Side-chain changes in a minibinder against p-hydroxyphenylacetate 3-hydroxylase reductase

The target was the reductase component of p-hydroxyphenylacetate 3-hydroxylase from Pseudomonadota.

Target sequence: MTQPVTDTRALRNALGRFATGIAVVTAIDPDGKPIGLTVNSFSAVSLQPALVLWCLGSASANLEAFRKASHHAINILAAEQQDISNRFATWPTDRFAGLPWHGGYGGAPVLEGCCASFEVANESEVPGGVHSIFIGRVERYGENPELAPLLFHAGQYRRLAEL

Starting binder sequence: MEFYFDLSEKDEKQFDELFELGEEIEKNPSPELEKKYQEKYEKFKKDNPDEEAQNALIGELMDQFQ

Predicted starting complex, target first:
Amino acid sequence: MTQPVTDTRALRNALGRFATGIAVVTAIDPDGKPIGLTVNSFSAVSLQPALVLWCLGSASANLEAFRKASHHAINILAAEQQDISNRFATWPTDRFAGLPWHGGYGGAPVLEGCCASFEVANESEVPGGVHSIFIGRVERYGENPELAPLLFHAGQYRRLAEL
Amino acid sequence: MEFYFDLSEKDEKQFDELFELGEEIEKNPSPELEKKYQEKYEKFKKDNPDEEAQNALIGELMDQFQ
């Protein structure tokens, strides 16, 4: 049975039934400092042109830095990278400490060990309530098809299983 | 109704405390606030060694701040 929207926690739980991957979106801020945050809102949009999207909460301290960055990277986390997911979803002293990465377009950190990476030029931004939807053009990408993805479902990290 | 959000009263207090501190950090980032968050986050993890509550917190943080 369906219900009207009257309780955002109940809606959030229902939305969480949609299993996702986990990504860390990275960029360089205006001071040249690497930034990044964990999202599960990544989606493909189009192959021609090659477009992807992800969402960022309007309350994020990094909102303006992502708006001003010419490029960002979308780092699709592998199953063994749960600690990286936690790191970029919380506030450690230095999110990048000891983390192997290299600079992509615009200097955006491309994290090592991910199952896929997308180097993305910012194309447009669309309001989405208390979030902004960032739509970007994929200019470079890579994958490691031997690595299983980190999944998130119903508030829990999950692994792929065979059917 | 929702089993992974059925937290004890103590766990809900720890969630709320971490949530409020996250809001402070997002408004006025500082090393002092980040250190305070890390100390409380480590205590939360120690008090909740079962990963279920820890992962639920990460989900709440992603929804609110990401």

All structures and binding outcomes described here were computed, and none rests on a measurement.

The binder carrying Glu26Ser was predicted to bind more weakly than its parent, the starting design. In the binder's first helix, Glu26 had hydrogen-bonded to the target's Trp91 and Ala61 backbone, and had rested against Trp91. Serine only grazed target Ala59, and was probably too short to bridge those partners.

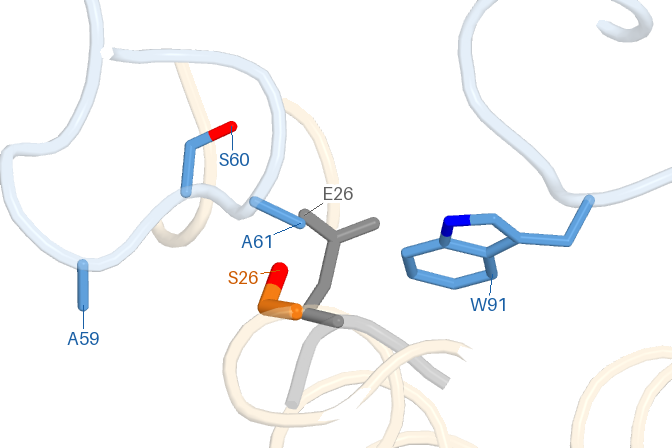
Glu26Ser near target Ala59, Ala61 and Trp91, with the old side chain gray, the new one orange and target residues blue. Dashes in these pictures mark polar contacts in a single prediction; the description keeps to bonds found in a majority of the models.

With Tyr37Phe, in the second helix, predicted binding improved. Tyrosine had touched target Trp91, whereas phenylalanine met both Thr90 and Trp91, and binder Glu34 and Gln38 gained contacts with the same loop. Removing the hydroxyl plausibly let the ring settle more closely against this surface. This variant became the parent.

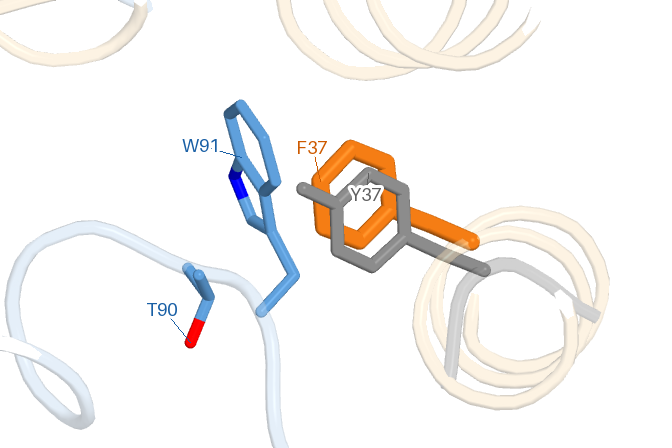
Tyr37Phe beside target Thr90 and Trp91.

Modelled together, Tyr41Leu, Glu51Arg, Ile58Phe and Leu61Phe appeared to impair binding severely. In the parent, Tyr41 lay against target Thr90 and Ile58 against Asn86 and Ala89, while Glu51 and Leu61 made only glancing contact. The variant could not be placed reliably on the target, so its contacts offered no explanation.

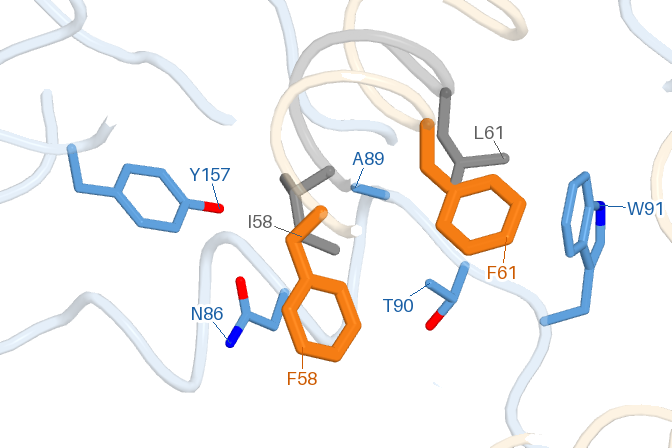
Ile58Phe and Leu61Phe near target Asn86, Ala89, Thr90 and Trp91.

Against a variant combining Glu52Met, Asn55Leu, Ile58Phe and Leu61Ala, the parent was predicted to be much the better binder. All four positions lay in the third helix, where Glu52 had hydrogen-bonded through its backbone to target Gln156, and Asn55 had bonded to Gln156 and touched Tyr157. Again no dependable arrangement emerged. Ile58Phe was shared with the preceding variant, but was never tested alone.

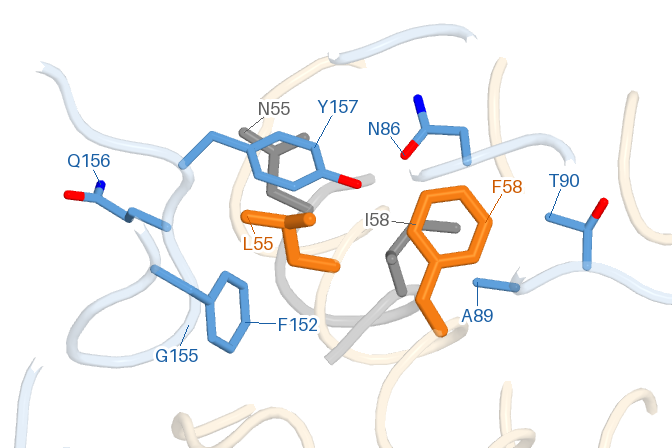
Ile58Phe and Asn55Leu near target Asn86, Ala89, Gln156 and Tyr157.

The variant with Ile25Lys, Phe37Leu, Glu52Lys and Ile58Met lost much of the parent's predicted strength. The binder shifted: Lys25 only brushed target Trp91, where isoleucine had packed, Leu37 missed target Thr90, and Lys52 lost the hold on Gln156. Met58 reached target Tyr157, but binder Glu26 lost its hydrogen bond to Trp91. The loss could not be assigned to any one mutation.

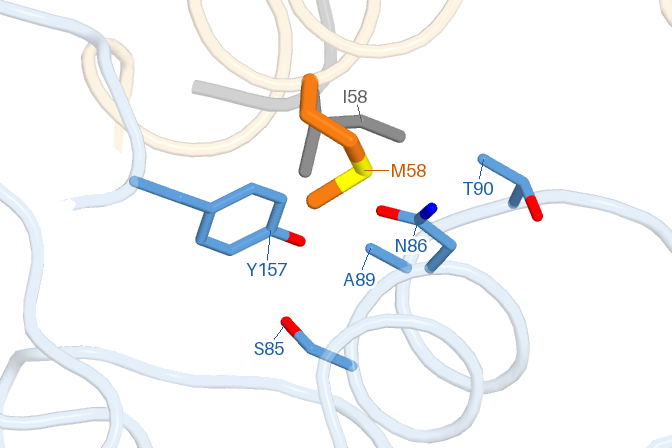
Ile58Met near target Asn86, Ala89 and Tyr157.

For Phe3Tyr, in the N-terminal loop, predicted binding was essentially unaffected. Phenylalanine had skimmed target Asn13, while tyrosine hydrogen-bonded to target Arg9 through its backbone. That bond did not require the added hydroxyl and brought no evident benefit, and the parent was retained.

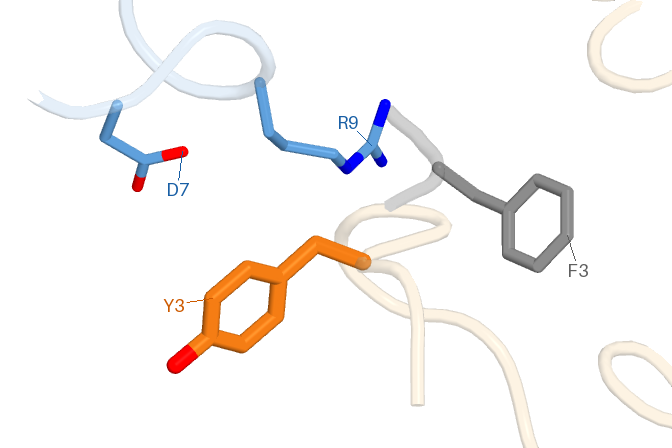
Phe3Tyr near target Asp7 and Arg9, with the old binder laid onto the new pose.

When Phe37Leu was modelled alone, it appeared to impair binding greatly. Leucine kept contact with target Trp91 but not Thr90. Although binder Tyr41 now touched Trp91, binder Ile25 and Glu26 both lost their hold on it. The flat phenyl ring therefore seemed to organize the packing around this tryptophan in a way that a branched side chain could not.

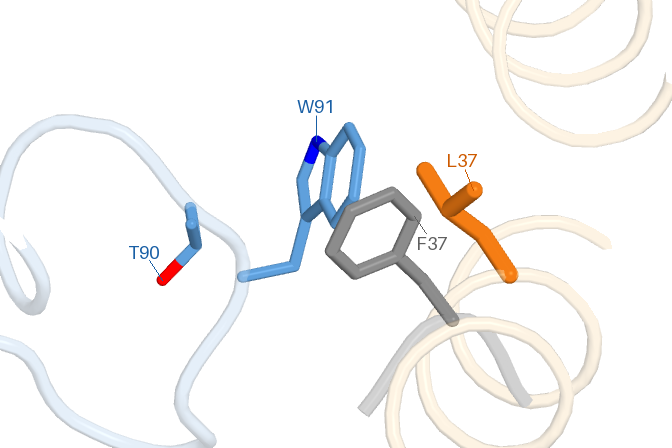
Phe37Leu beside target Thr90 and Trp91.

With Gly59Trp in the third helix, the variant was expected roughly to match the parent. Glycine had scarcely met target Phe152, whereas tryptophan lay against Arg12, Gly16, Phe152, Ala154 and Gly155, and formed a backbone hydrogen bond to Arg12. However, the backbone bond between binder Ala56 and target Gly155 disappeared, as did the contact of binder Met62 with target Asn40. Gains and losses may have cancelled, and the parent was kept.

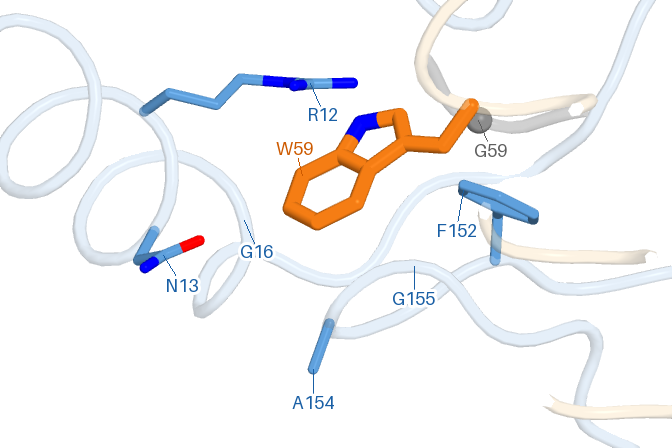
Gly59Trp among target Arg12, Gly16, Phe152, Ala154 and Gly155.

The Asp63Met variant kept about the predicted strength of the parent, and was not carried forward. A salt bridge to target Arg12 gave way to nonpolar contact with the same residue. Arginine offers a hydrocarbon stem as well as a charge, which may explain why either side chain served at this third-helix position.

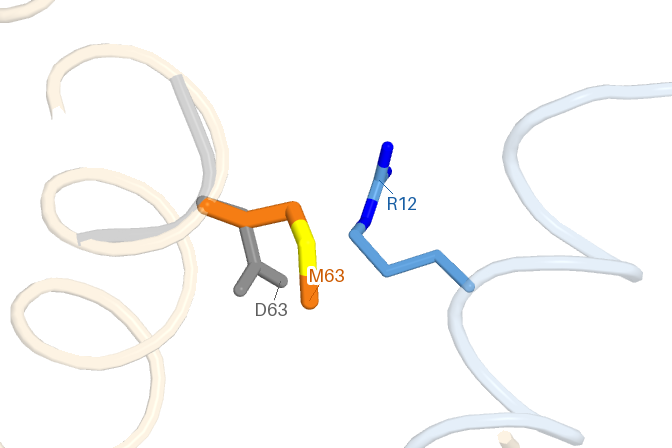
Asp63Met beside target Arg12.

In the case of Glu34Ala, Ala56Val, Ile58Ala and Phe65Tyr, predicted binding suffered heavily. Glu34 and Phe65 had flanked target Trp91, Ala56 had bonded to the backbone of target Gly155, and Ile58 had covered Asn86 and Ala89. Valine might crowd a close backbone approach, and alanine might leave a gap at position 58, but without a trustworthy model of the complex these remained conjectures.

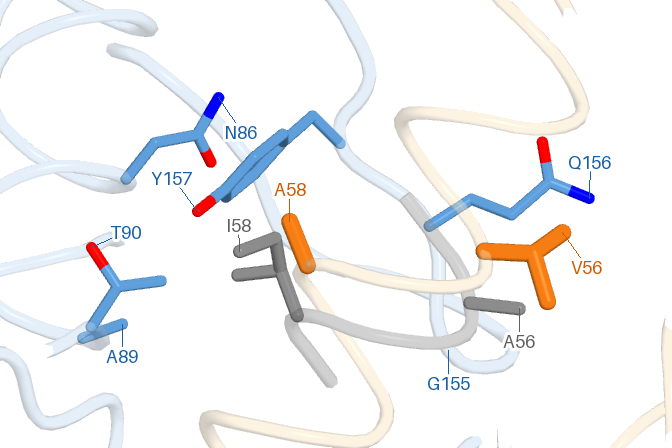
Ile58Ala and Ala56Val near target Asn86, Ala89 and Gly155.

The combination of Ile25Thr, Pro29Ile, Gln38Arg and Ala56Lys appeared in the model to weaken binding greatly. Thr25 made only faint contact with target Trp91, Arg38 lacked glutamine's hydrogen bond to the Trp91 backbone, and Lys56 lost the backbone bond to Gly155. Ile29, in a loop, gained contact with target Ala61 and Pro92, but the binder moved and its Glu26 lost its hydrogen bonds. Several anchors thus seemed to have been disturbed at once.

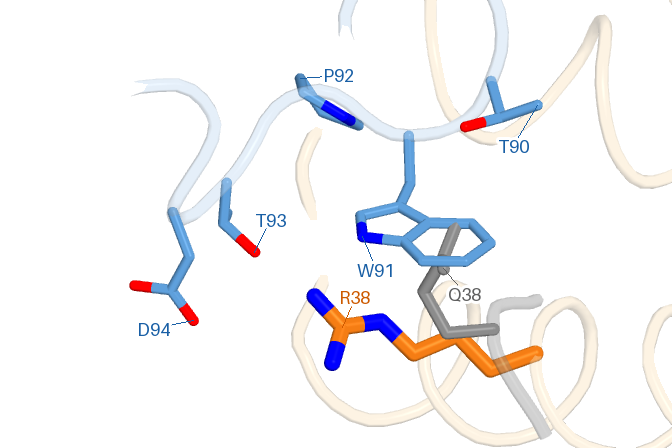
Gln38Arg beside target Thr90, Trp91, Pro92 and Thr93.

With Glu2Arg, Phe3Tyr, Glu34Val and Gln66His in place, the variant was predicted to outperform the parent. At the C-terminus, His66 kept glutamine's backbone bond to target Gly57 and lost the one to His131, while bonding to the target's Thr38 backbone and nestling against its Leu37 and Ala89. Arg2 made no lasting contact, but its introduction removed a possible repulsion between Glu2 and target Asp7. Tyr3 and Val34 touched the target only lightly, and binder Gln38 gained a hydrogen bond to target Thr93. Phe3Tyr had been neutral alone, and the other mutations were not isolated, so the gain belonged to the set. This variant became the parent.

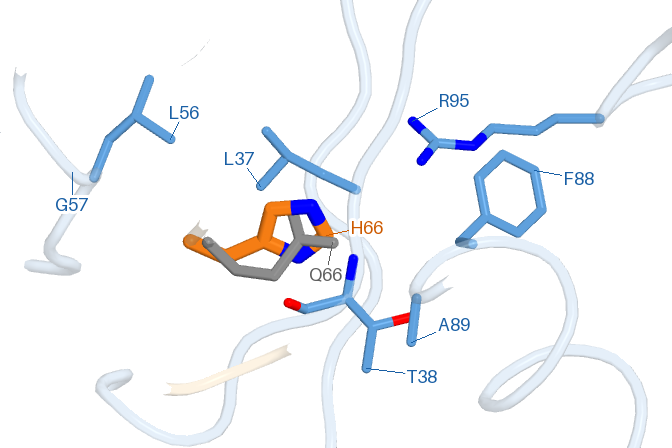
Gln66His among target Leu37, Thr38, Gly57 and Ala89.

The Phe37Met variant lost predicted strength against this new parent. Methionine touched target Trp91 but not Thr90, as tyrosine and leucine had done. Hydrophobic character alone was apparently insufficient, and the shape of the phenyl ring seemed to matter.

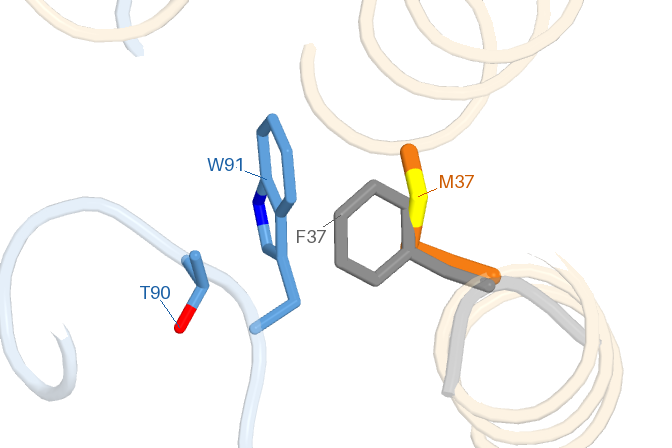
Phe37Met beside target Thr90 and Trp91.

As for Tyr3Asp, Tyr41Thr, Glu51His and Gly59Met, predicted binding fell sharply, and the variant found no reliable placement. Of the residues replaced, only Tyr41 had made substantial contact, with target Thr90. Its loss was a possible cause, though inseparable from the other mutations.

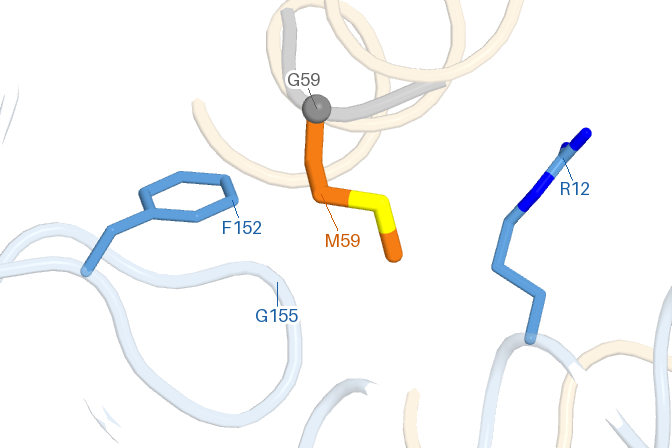
Gly59Met near target Arg12, Phe152 and Gly155.

Modelling Val34Tyr, Phe37Thr, Asn55Asp and Glu60Gln together indicated a large loss of binding. Tyr34 gained contact with target Trp91, and Asp55 hydrogen-bonded to the target's Tyr157 backbone. However, neutral Gln60 could not keep the salt bridge to target Arg12, Thr37 did not reach target Thr90, and binder Glu26 came away from Trp91. The pattern recalled Phe37Leu, although the lost charge pair may also have contributed.

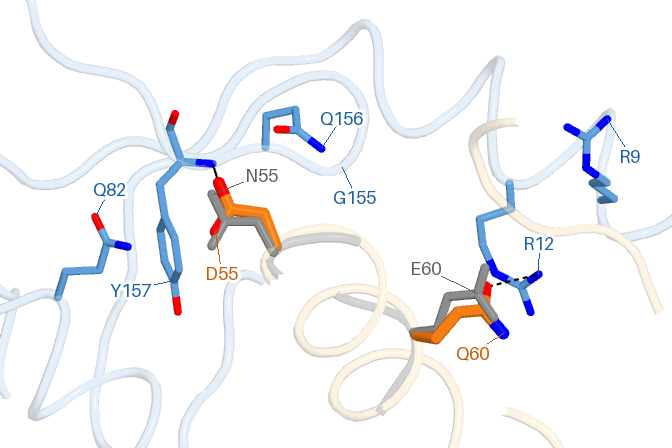
Asn55Asp and Glu60Gln near target Arg12, Gln156 and Tyr157.

Introduced into the newer parent, Gly59Trp was again predicted to give about equal binding. Tryptophan rested on target Phe152 and Gly155, but binder Ala56 once more lost its bond to Gly155, and binder Met62 its contact with Asn40. The added bulk seemed to exchange one set of contacts for another, and the parent was retained.

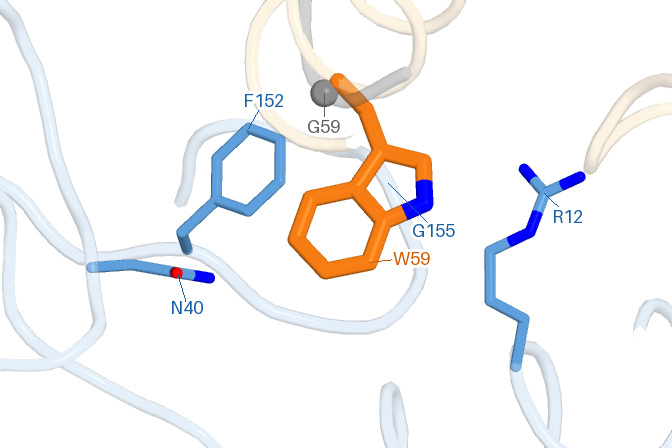
Gly59Trp near target Arg12, Asn40, Phe152 and Gly155.

The best design overall carried Glu2Arg, Phe3Tyr, Glu34Val, Tyr37Phe and Gln66His. It was predicted to bind far better than the starting design, with a confidently modelled interface.

Final binder sequence: MRYYFDLSEKDEKQFDELFELGEEIEKNPSPELVKKFQEKYEKFKKDNPDEEAQNALIGELMDQFH

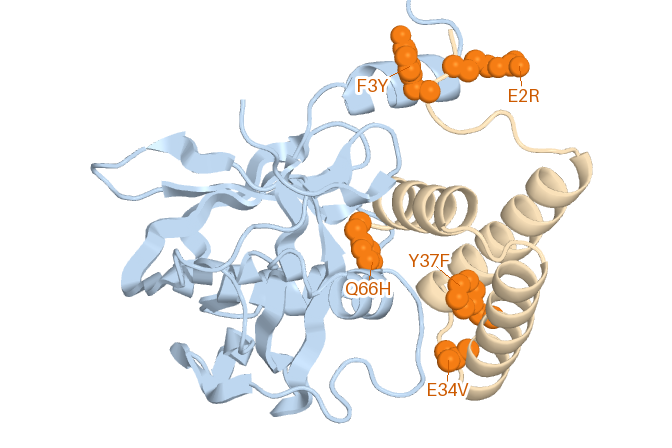
The final complex, with the target pale blue, the binder pale orange and side chains differing from the start as orange spheres.

The predictions favored, above all, a binder that enclosed target Trp91 and its loop. Phenylalanine at binder position 37 spanned Thr90 and Trp91, and the long, polar Glu26 linked Trp91 to the target's Ala61 backbone. Single mutations supported both preferences. Binder Ile25, Tyr41 and Phe65 added hydrophobic packing and Gln38 added hydrogen bonds, though these were changed only in combinations.

Along the third helix, the favored design kept a small Ala56 against target Gly155, Glu52 and Asn55 at target Gln156, aliphatic Ile58 at target Asn86, and acidic Glu60 at target Arg12. Binder Met62, never varied, filled a site lined by the target's Ile22, Thr38, Val39, Asn40 and Phe152, and His66 supplied packing and hydrogen bonds at the chain's end. Tryptophan at position 59 and methionine at 63 were tolerated without gain. The predictions argued against shortening Glu26, placing a non-aromatic side chain at position 37, or replacing several anchoring residues at once.